# Tuning an antibody against the helices of an HPt domain protein

The target is an HPt domain-containing protein from Anaerolineae: MIIDPSALESYREIMGDEADEFIADILETYLSDSINLLATLDEALSSGSVDKFVRAAHTLKSTSATVGAQQVSSLAANLEKRGQSENLSDLASDTVQIRKEYEQAAAQLKELFL

The starting binder is an antibody Fv, made of heavy-chain and light-chain variable domains: VH: EVQLEQSGAELMKPGASVKISCKATGYPILAGNMEWIKQRPGHSLEWIGEIVPVLGLPYYNEKVKGKVTFTADASSNTAYMQLSSLTSEDSAVYYCARGGKRFSYWGQGTTLTVSS VL: DIELTQSPATLSVTPGDSVSLSCRASQSVGTNLHWYQQKSHESPRLLIKYASTRMSGIPSRFSGSGSGTDFTLSINSVETEDFGVYFCQQGYQRTKTFGGGTKLDIK

Predicted starting complex, target first:
């Protein structure tokens, strides 16, 4: 399961008639922010910035969990943990993998909710 | 019943910072975006930006980038806007609103006066 | 940013008159155009969402129309409680903008 749909579907019971607009706003924010976070991961690898890498991974972990993108969240959690070891040299293939997972998650989020 | 209650009027000196609160009752703030709007006397409404509390992500109008900071605290059901480096141009009424594409519920407004 | 131009700036009428308020967008906003009323010393109140959908509790004398760039708020048979300022707002872009407002005054 690429997306756990219950993560966002739970807001339909709370929001009623406003739920579709609210879910769309969350997803627009998530998709836009995630593109920037993935770029930050790549930039931080190039520059060797541990702090930028860890912060971007942490944010991506949290926001992906919120929208039900559990695989992206799990990969981001792994990147956060390994980035905290202050050795970024072996993470390049992992940032390629998380970008691939994000693209699949984004496509399914758009199909399910947009 | 949805209500947004804002903190009281502020009289501040140039260069200071101020934090305006917006407490939601009748819904959890995680279930809606919180918008911030400025209105100077005799002027129209200006959208300052929003926070998406469920994601913890703010988005600012480019015109106010660096001037404002949005936060939200789910445990107190309260959103905050901090304005820094105040000038007389910041004197206005500031509203919070529950929003998205349009703004369905508004706070009562907080008057900020910046005077030397 | 999408600029919204409201006209006229002020409209002086007698209760019972019917009026139309104009909002023009600098580029298409589809139907993502909303109308607010603000009375003296009060917060704005959402009247019409998505160009033409009246909010619950708003009198039927208020109606909205238009799409794309040209929008109209109509008030049939203005009542004394209707005097105040009316704003349009677009939600098409992430950065929301408001028109300059139309003041509805008693003649």
């Amino acid at each position: 399961m690429i997306i756990d749909p219950s993560a966002l579907e739970s807001y339909r019971e709370i929001m009623g008639d406003e739920a579709d607009e609210f879910i769309a706003d969350i997803l627009e924010t998530y998709l836009s922010d995630s593109i920037n976070l993935l770029a930050t991961l790549d930039e931080a690898l190039s520059s060797g910035s541990v702090d930028k890498f860890v912060r971007a991974a942490h944010t991506l972990k949290s926001t992906s969990a919120t929208v039900g993108a559990q695989q992206v969240s799990s990969l981001a959690a792994n990147l956060e943990k390994r980035g905290q070891s202050e050795n970024l040299s072996d993470l390049a293939s992992d940032t390629v993998q998380i970008r691939k997972e994000y693209e699949q998650a984004a496509a399914q989020l758009k199909e399910l909710f947009l | 019943e949805v209500q947004l209650e804002q903190s009281g009027a502020e009289l501040m000196k140039p260069g200071a910072s101020v934090k305006i609160s917006c407490k939601a009752t009748g819904y959890p703030i995680l279930a809606g975006n919180m918008e911030w709007i400025k209105q100077r006397p005799g002027h129209s409404l200006e959208w300052i930006g929003e926070i998406v509390p469920v994601l913890g992500l703010p988005y600012y109008n480019e015109k106010v980038k660096g001037k404002v900071t949005f936060t939200a605290d789910a445990s107190s059901n309260t959103a905050y806007m901090q304005l820094s480096s105040l000038t007389s141009e910041d004197s206005a009424v500031y509203y919070c609103a529950r929003g998205g594409k349009r703004f369905s519920y508004w706070g009562q407004g907080t008057t900020l006066t910046v005077s030397s | 940013d999408i600029e919204l131009t409201q006209s006229p700036a002020t409209l002086s009428v007698t209760p019972g008159d019917s009026v139309s308020l104009s909002c023009r967008a600098s580029q298409s906003v589809g139907t993502n155009l909303h109308w607010y009323q603000q009375k003296s010393h009060e917060s704005p109140r959402l009247l019409i969402k998505y160009a033409s959908t009246r909010m619950s509790g708003i009198p039927s004398r208020f109606s909205g129309s238009g799409s794309g760039t040209d929008f109209t708020l109509s008030i049939n048979s203005v009542e004394t409680e209707d005097f105040g300022v009316y704003f349009c707002q677009q939600g098409y872009q992430r950065t929301k903008t408001f028109g300059g407002g139309t003041k509805l005054d008693i003649k």

The site lies on the target's helices and offers two kinds of surface. Target residues E18, E21, D25 and E28 form an acidic strip, while Y11, F22, I26, T29, Y30, T63 and T66 provide uncharged, largely hydrophobic surface, with D33 nearby. The starting antibody meets the acids with positive residues from heavy-chain loop CDR-H3, and much of the rest with valines and leucines from CDR-H2. Numbering is sequential along each chain.

All structures and binding outcomes here are computed predictions, and none has been measured. Each design adds swaps to the best design so far and is compared with it.

## CDR-H2 and the uncharged surface

The first design makes heavy-chain G32P + L57F, and predicted affinity falls. Heavy-chain L57 rests against target T29, D33 and T63. Phenylalanine keeps those neighbours and also reaches target L37 and T59, while the proline presses on target F22, which glycine only brushes. Elsewhere, light-chain R94 loses its hydrogen bond to target T29. Covering more surface is evidently not enough, and the starting design stays in place.

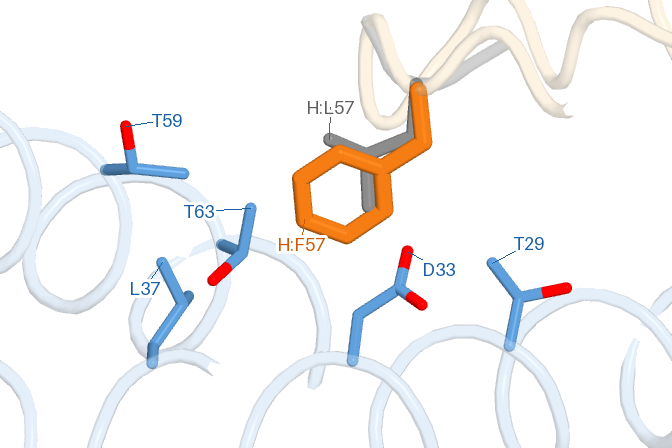
Heavy-chain L57F, with the old side chain in gray, the new one in orange and target T29, D33, L37, T59 and T63 in blue. Each close-up shows one of several predicted models, with close polar atoms joined by dashes; only those that persist from model to model count as bonds in the text.

With heavy-chain L57V + light-chain R94P, predicted binding is far weaker. The antibody can no longer be placed reliably, so its new contacts are unknown. Valine has less reach than leucine, and proline cannot supply arginine's hydrogen bond to target T29. Either change could be responsible.

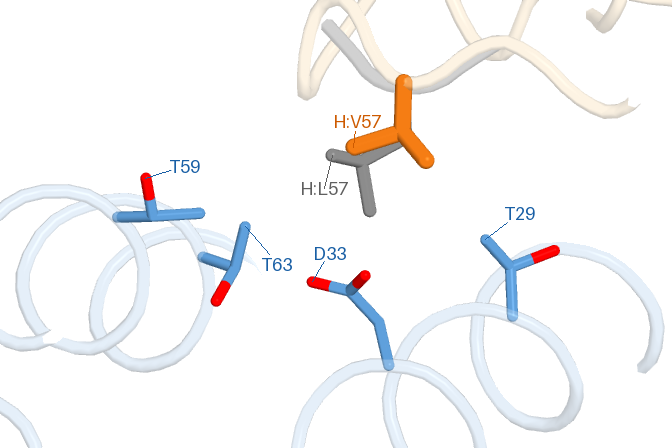
Heavy-chain L57V, laid onto the earlier design's pose beside target T29, D33, T59 and T63.

Heavy-chain L55V + Y105F brings a large predicted loss, again without a trustworthy pose. Heavy-chain L55 normally nestles among target I26, T29, Y30, T63 and T66, where its hydrocarbon side chain suits the surrounding methyl groups and aromatic ring. Heavy-chain Y105, in CDR-H3, has no lasting target contact. A valine too short to fill the space is the likelier cause, though the swaps are not tested separately.

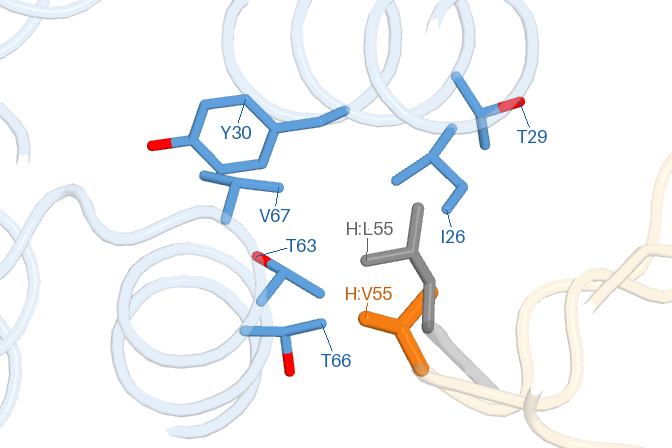
Heavy-chain L55V, laid onto the earlier design's pose among target I26, T29, Y30, T63, T66 and V67.

## The light chain and target E21

Light-chain Y50R + R94E is predicted to be damaging. Y50, in CDR-L2, lies against target E21 and hydrogen-bonds to it, while R94, in CDR-L3, bonds to target T29. Neither replacement holds a contact, even though arginine looks like a natural partner for glutamate. The heavy chain gains contact with target T66, but its R98 loses a salt bridge to target E18. Opposite charges still need suitable geometry to pair.

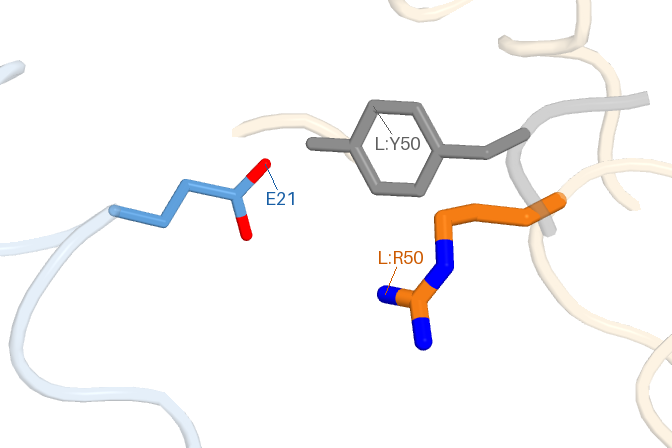
Light-chain Y50R beside target E21.

Heavy-chain R102E + light-chain Y50H is predicted to be tolerated, with about the same affinity. Both original residues engage target E21, the arginine through a salt bridge, and neither new one engages the target steadily. Heavy-chain L57 and light-chain R94 also lose interactions with target T29. The contacts do not explain why this costs so little, but the bridge to E21 appears dispensable. The swaps are not kept.

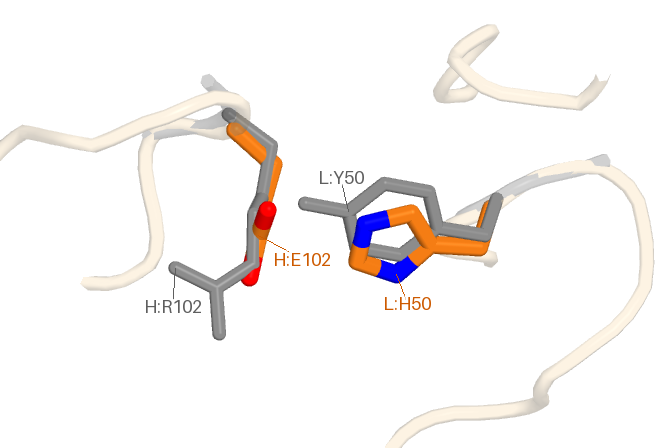
Heavy-chain R102E + light-chain Y50H, with the old binder laid onto the new pose and no target residue close enough to draw.

## Across the heavy-chain loops

Predicted affinity falls sharply with heavy-chain G32R + L55T, and no dependable pose emerges. Arginine adds bulk and charge where a CDR-H1 glycine skims target F22. Threonine puts a shorter, more polar side chain where leucine meets target I26 and Y30. Both are plausible mismatches for hydrophobic surroundings.

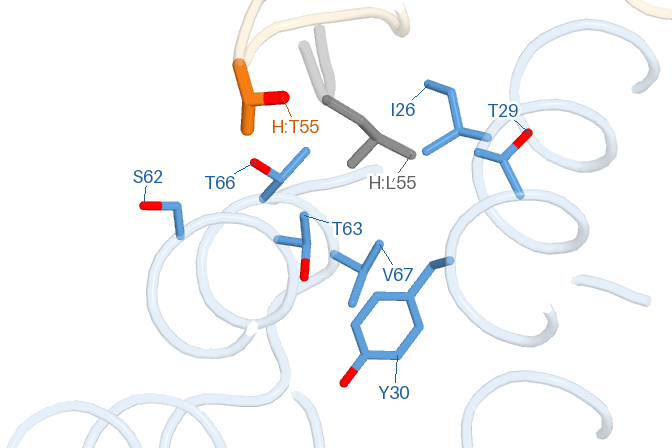
Heavy-chain L55T with target I26, T29, Y30, S62, T63, T66 and V67.

Heavy-chain L30I + S104F gives weaker predicted binding. Isoleucine gives up leucine's faint contact with target Y11 and F22, and phenylalanine only grazes target E18, as serine does. The pose shifts: heavy-chain R102 gains a salt bridge to target D25, but heavy-chain V54 and L55 leave target I26, and L55 also leaves T66. The extra charge pairing may not repay the lost hydrophobic fit.

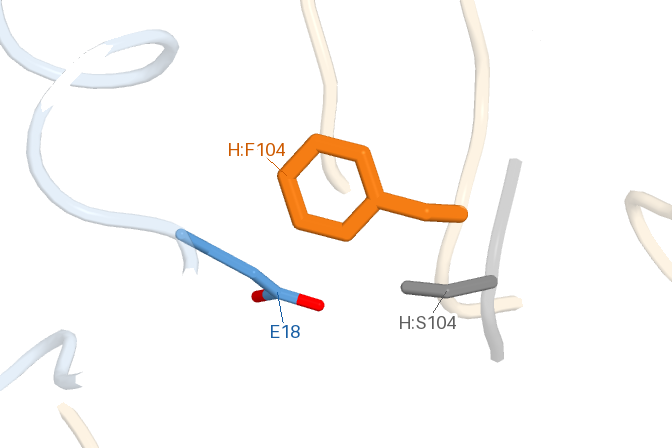
Heavy-chain S104F beside target E18.

Next comes heavy-chain L55I + K101M, a large predicted loss that leaves the pose uncertain. Heavy-chain K101 forms salt bridges with target D25 and E28, which neutral methionine cannot make. Isoleucine matches leucine in size but branches nearer the backbone, so it may fit differently around target I26 and Y30. Lost charge and altered shape cannot be separated here.

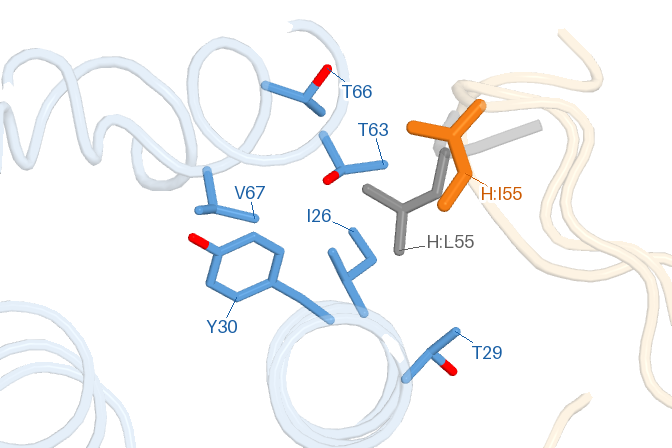
Heavy-chain L55I, laid onto the earlier design's pose among target I26, T29, Y30, T63, T66 and V67.

## Heavy-chain position 57 and target D33

Heavy-chain L57Y + light-chain Y50N is predicted to be severely damaging. Without a reliable pose, the reasons are conjecture. Tyrosine brings a large ring to leucine's place by target T29, D33 and T63, while asparagine may be too short to reach target E21 as light-chain Y50 does.

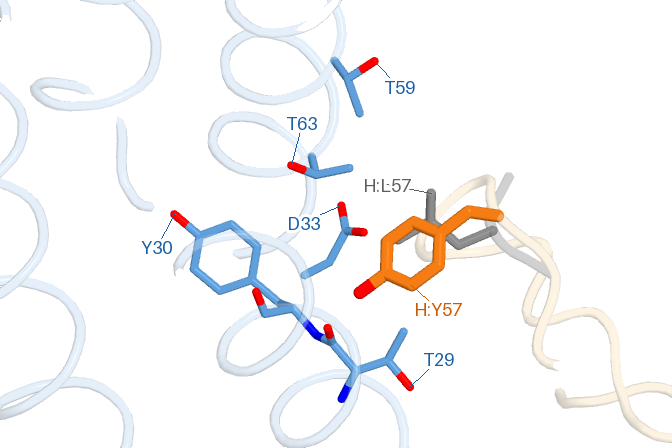
Heavy-chain L57Y, laid onto the earlier design's pose beside target T29, Y30, D33, T59 and T63.

For heavy-chain N33W + L57M, predicted affinity falls. Tryptophan lies against target F22, D25 and I26, where asparagine makes only glancing contact with F22 and D25. Methionine keeps target D33 but trades T29 and T63 for T59. Meanwhile, heavy-chain L55 loses target I26 and Y30, suggesting that the new contacts come at the expense of its fit.

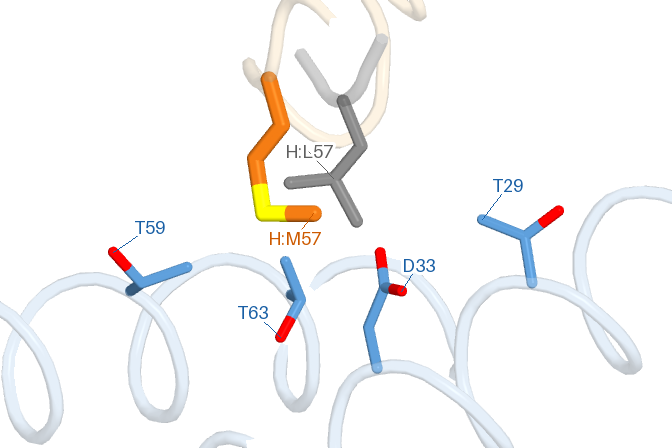
Heavy-chain L57M with target T29, D33, T59 and T63.

Heavy-chain L30Y + L57Y produces a predicted loss. Y30 on the heavy chain firms up a faint contact with target Y11, and Y57 hydrogen-bonds to target D33 while exchanging T29 and T63 for T59. However, heavy-chain L55 slips off target I26, light-chain Y50 loses its bond to target E21, and heavy-chain R102 takes over target D25 from K101. An attractive new hydrogen bond seems to be outweighed by the rearrangement around it.

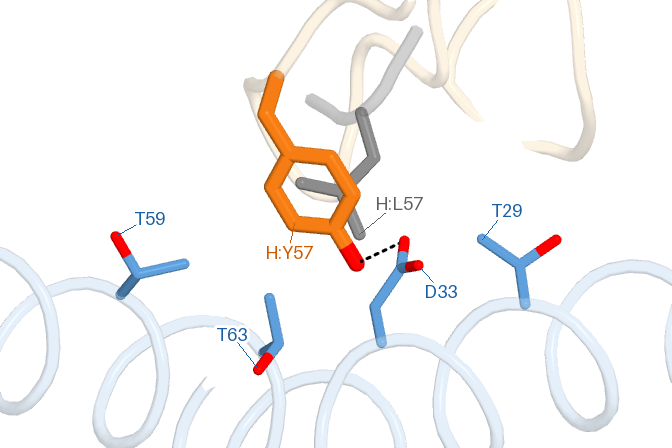
Heavy-chain L57Y with target T29, D33, T59 and T63.

## Where CDR-H1 meets CDR-H2

With heavy-chain V54A + light-chain M55E, predicted affinity rises. Valine leans on target Y11 and I26, whereas alanine gives up those contacts and hydrogen-bonds to target T66 through its backbone. Heavy-chain N33 gains a hydrogen bond to target D25, although heavy-chain V52 and L57 leave target T29. The smaller side chain may let the loops settle more favorably. Light-chain position 55 has no persistent target contact before or after, but could contribute indirectly. Both swaps carry forward into the new best design so far.

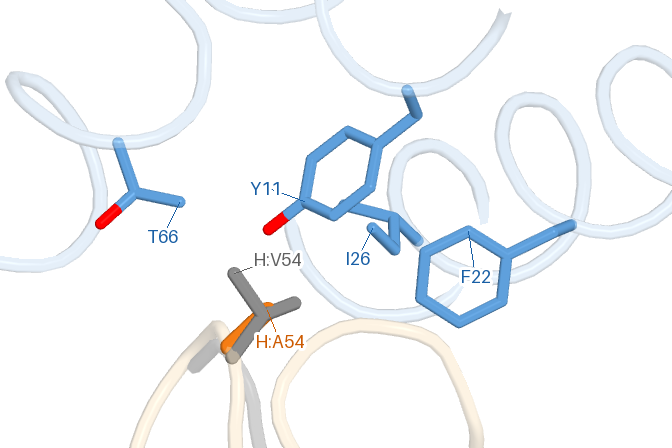
Heavy-chain V54A with target Y11, F22, I26 and T66.

Adding heavy-chain L30F + G32A makes predicted binding much weaker. Phenylalanine only brushes target Y11 and drops leucine's slight contact with F22. Alanine sits more firmly on target F22 than glycine does, and heavy-chain R98 joins it there. The hydrogen bond from heavy-chain N33 to target D25 disappears, which may matter, but these modest changes do not fully explain so large an effect.

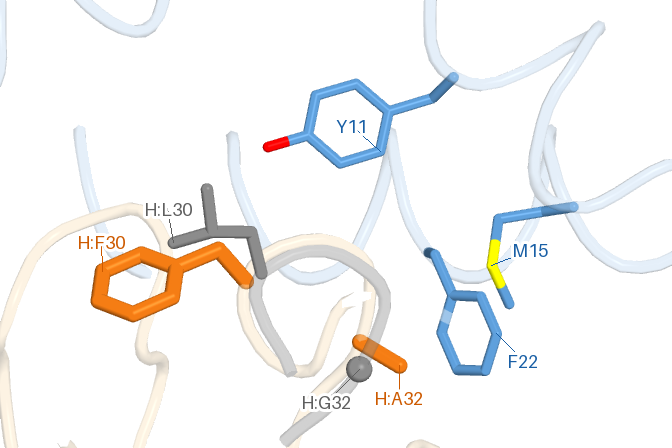
Heavy-chain L30F + G32A with target Y11, M15 and F22.

Heavy-chain L55R + light-chain R94Q leads to a steep predicted loss, with no convincing placement of the antibody. In the best design so far, light-chain R94 hardly reaches target T29. Suspicion therefore falls mainly on L55R, which would push a long, charged side chain into the uncharged surface around target I26 and Y30.

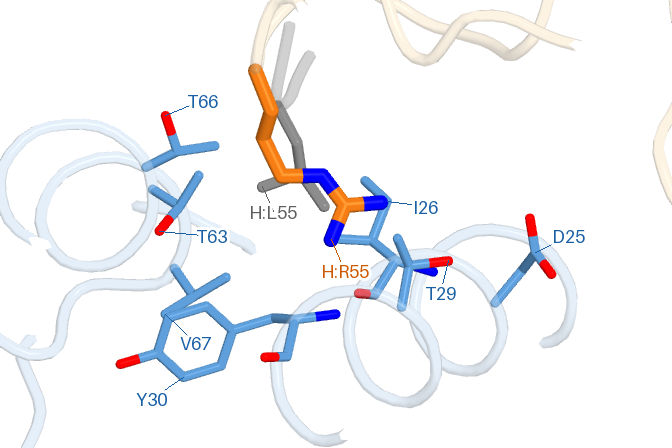
Heavy-chain L55R, laid onto the earlier design's pose among target D25, I26, T29, Y30, T63, T66 and V67.

Predicted binding is weaker with heavy-chain N33K + L55N. Lysine turns the hydrogen bond to target D25 into a salt bridge, touches I26 and bonds to T29. The new asparagine contacts only target S62 and T63, abandoning most of leucine's neighbours, and heavy-chain A54 loses its backbone bond to target T66. Even with another salt bridge, from light-chain R94 to target D33, the polar gains apparently cannot replace the fit of CDR-H2.

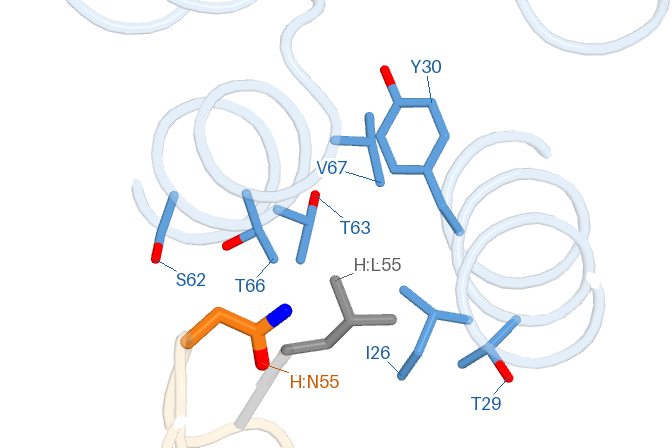
Heavy-chain L55N with target I26, T29, Y30, S62, T63, T66 and V67.

## CDR-H3 and the flanks of CDR-H2

Heavy-chain P58V + R102Y delivers a large predicted gain. In place of arginine's salt bridge, tyrosine both hydrogen-bonds to target E21 and rests against it. This may suit glutamate well, since a hydroxyl can meet the acid group while a ring covers the carbon stem. Neither proline nor valine at position 58 holds a target contact, but neighbouring heavy-chain Y59 now reaches target T29, so removing the proline may help the loop adjust. Both swaps are kept, and neither can take sole credit.

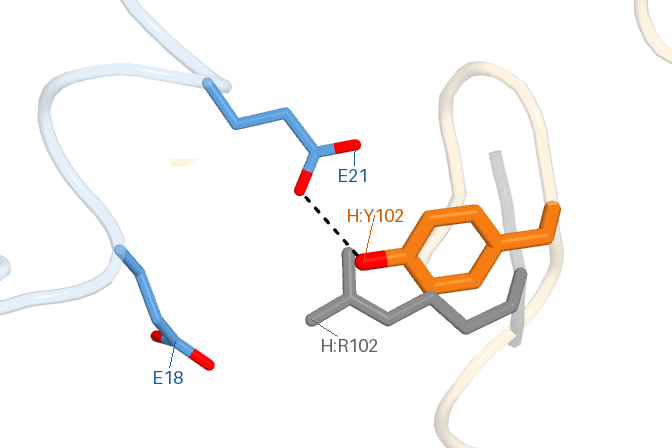
Heavy-chain R102Y with target E18 and E21.

With heavy-chain A54V + Y59N, predicted affinity falls a long way. Valine regains target Y11 and I26 but loses the backbone bond to T66, and asparagine fails to keep tyrosine's contact with target T29. Light-chain R94 moves its hydrogen bond from target T29 to S32, and heavy-chain A31 leaves target Y11. This fits a preference for alanine at position 54, although losing the tyrosine could matter as much.

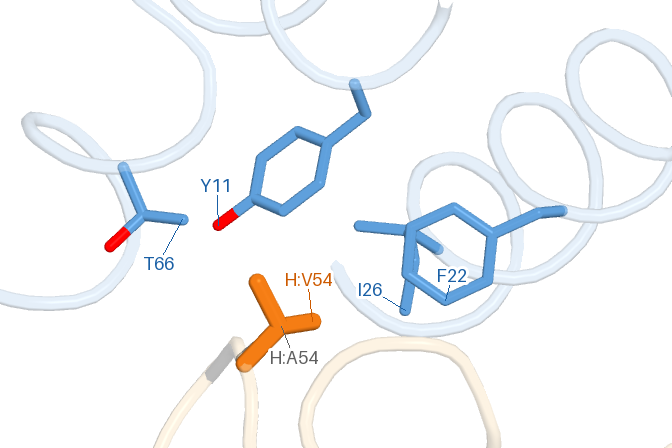
Heavy-chain A54V with target Y11, F22, I26 and T66.

## The whole interface

The best design overall carries heavy-chain V54A + P58V + R102Y and light-chain M55E. Its predicted binding is far stronger than the starting design's, and its interface is modelled with confidence.

Its sequence is: VH: EVQLEQSGAELMKPGASVKISCKATGYPILAGNMEWIKQRPGHSLEWIGEIVPALGLVYYNEKVKGKVTFTADASSNTAYMQLSSLTSEDSAVYYCARGGKYFSYWGQGTTLTVSS VL: DIELTQSPATLSVTPGDSVSLSCRASQSVGTNLHWYQQKSHESPRLLIKYASTRESGIPSRFSGSGSGTDFTLSINSVETEDFGVYFCQQGYQRTKTFGGGTKLDIK

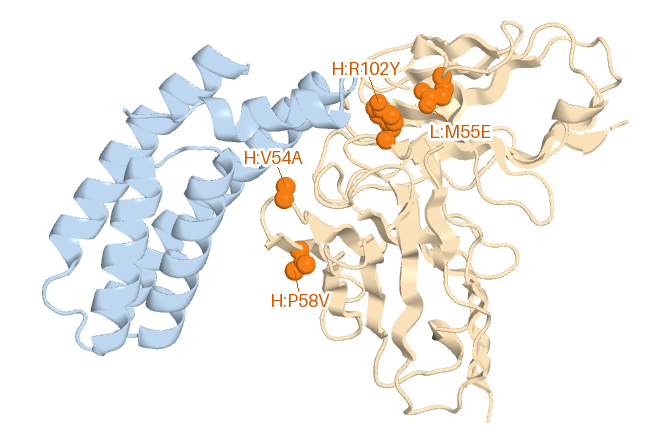
The whole final complex, with the target in pale blue, the binder in pale orange and side chains that differ from the start as orange spheres.

On the uncharged surface, the predictions favor leucine at heavy-chain position 55, seated among target I26, T29, Y30, T63 and T66. Every design that replaces it fares worse, whether the substitute is shorter, differently branched, polar or charged. They also favor a small alanine at heavy-chain 54, with its backbone bonded to target T66, leucine at heavy-chain 57, and tyrosine at heavy-chain 59. That tyrosine and light-chain R94 share target T29, while heavy-chain P28 and A31 cover target Y11, I14 and M15.

Along the acidic strip, the predictions favor a mixture of positive charges and neutral hydrogen-bond donors. Heavy-chain R98 pairs with target E18, and heavy-chain K101 with target D25 and E28. Heavy-chain N33 also bonds to D25, while target E21 takes tyrosines from heavy-chain 102 and light-chain 50.

The predictions argue against enlarging heavy-chain G32, placing aromatic rings at heavy-chain 30 or 57, and adding contacts that unseat heavy-chain L55. Because the swaps come in pairs, each of these preferences remains an inference about a position within the whole interface.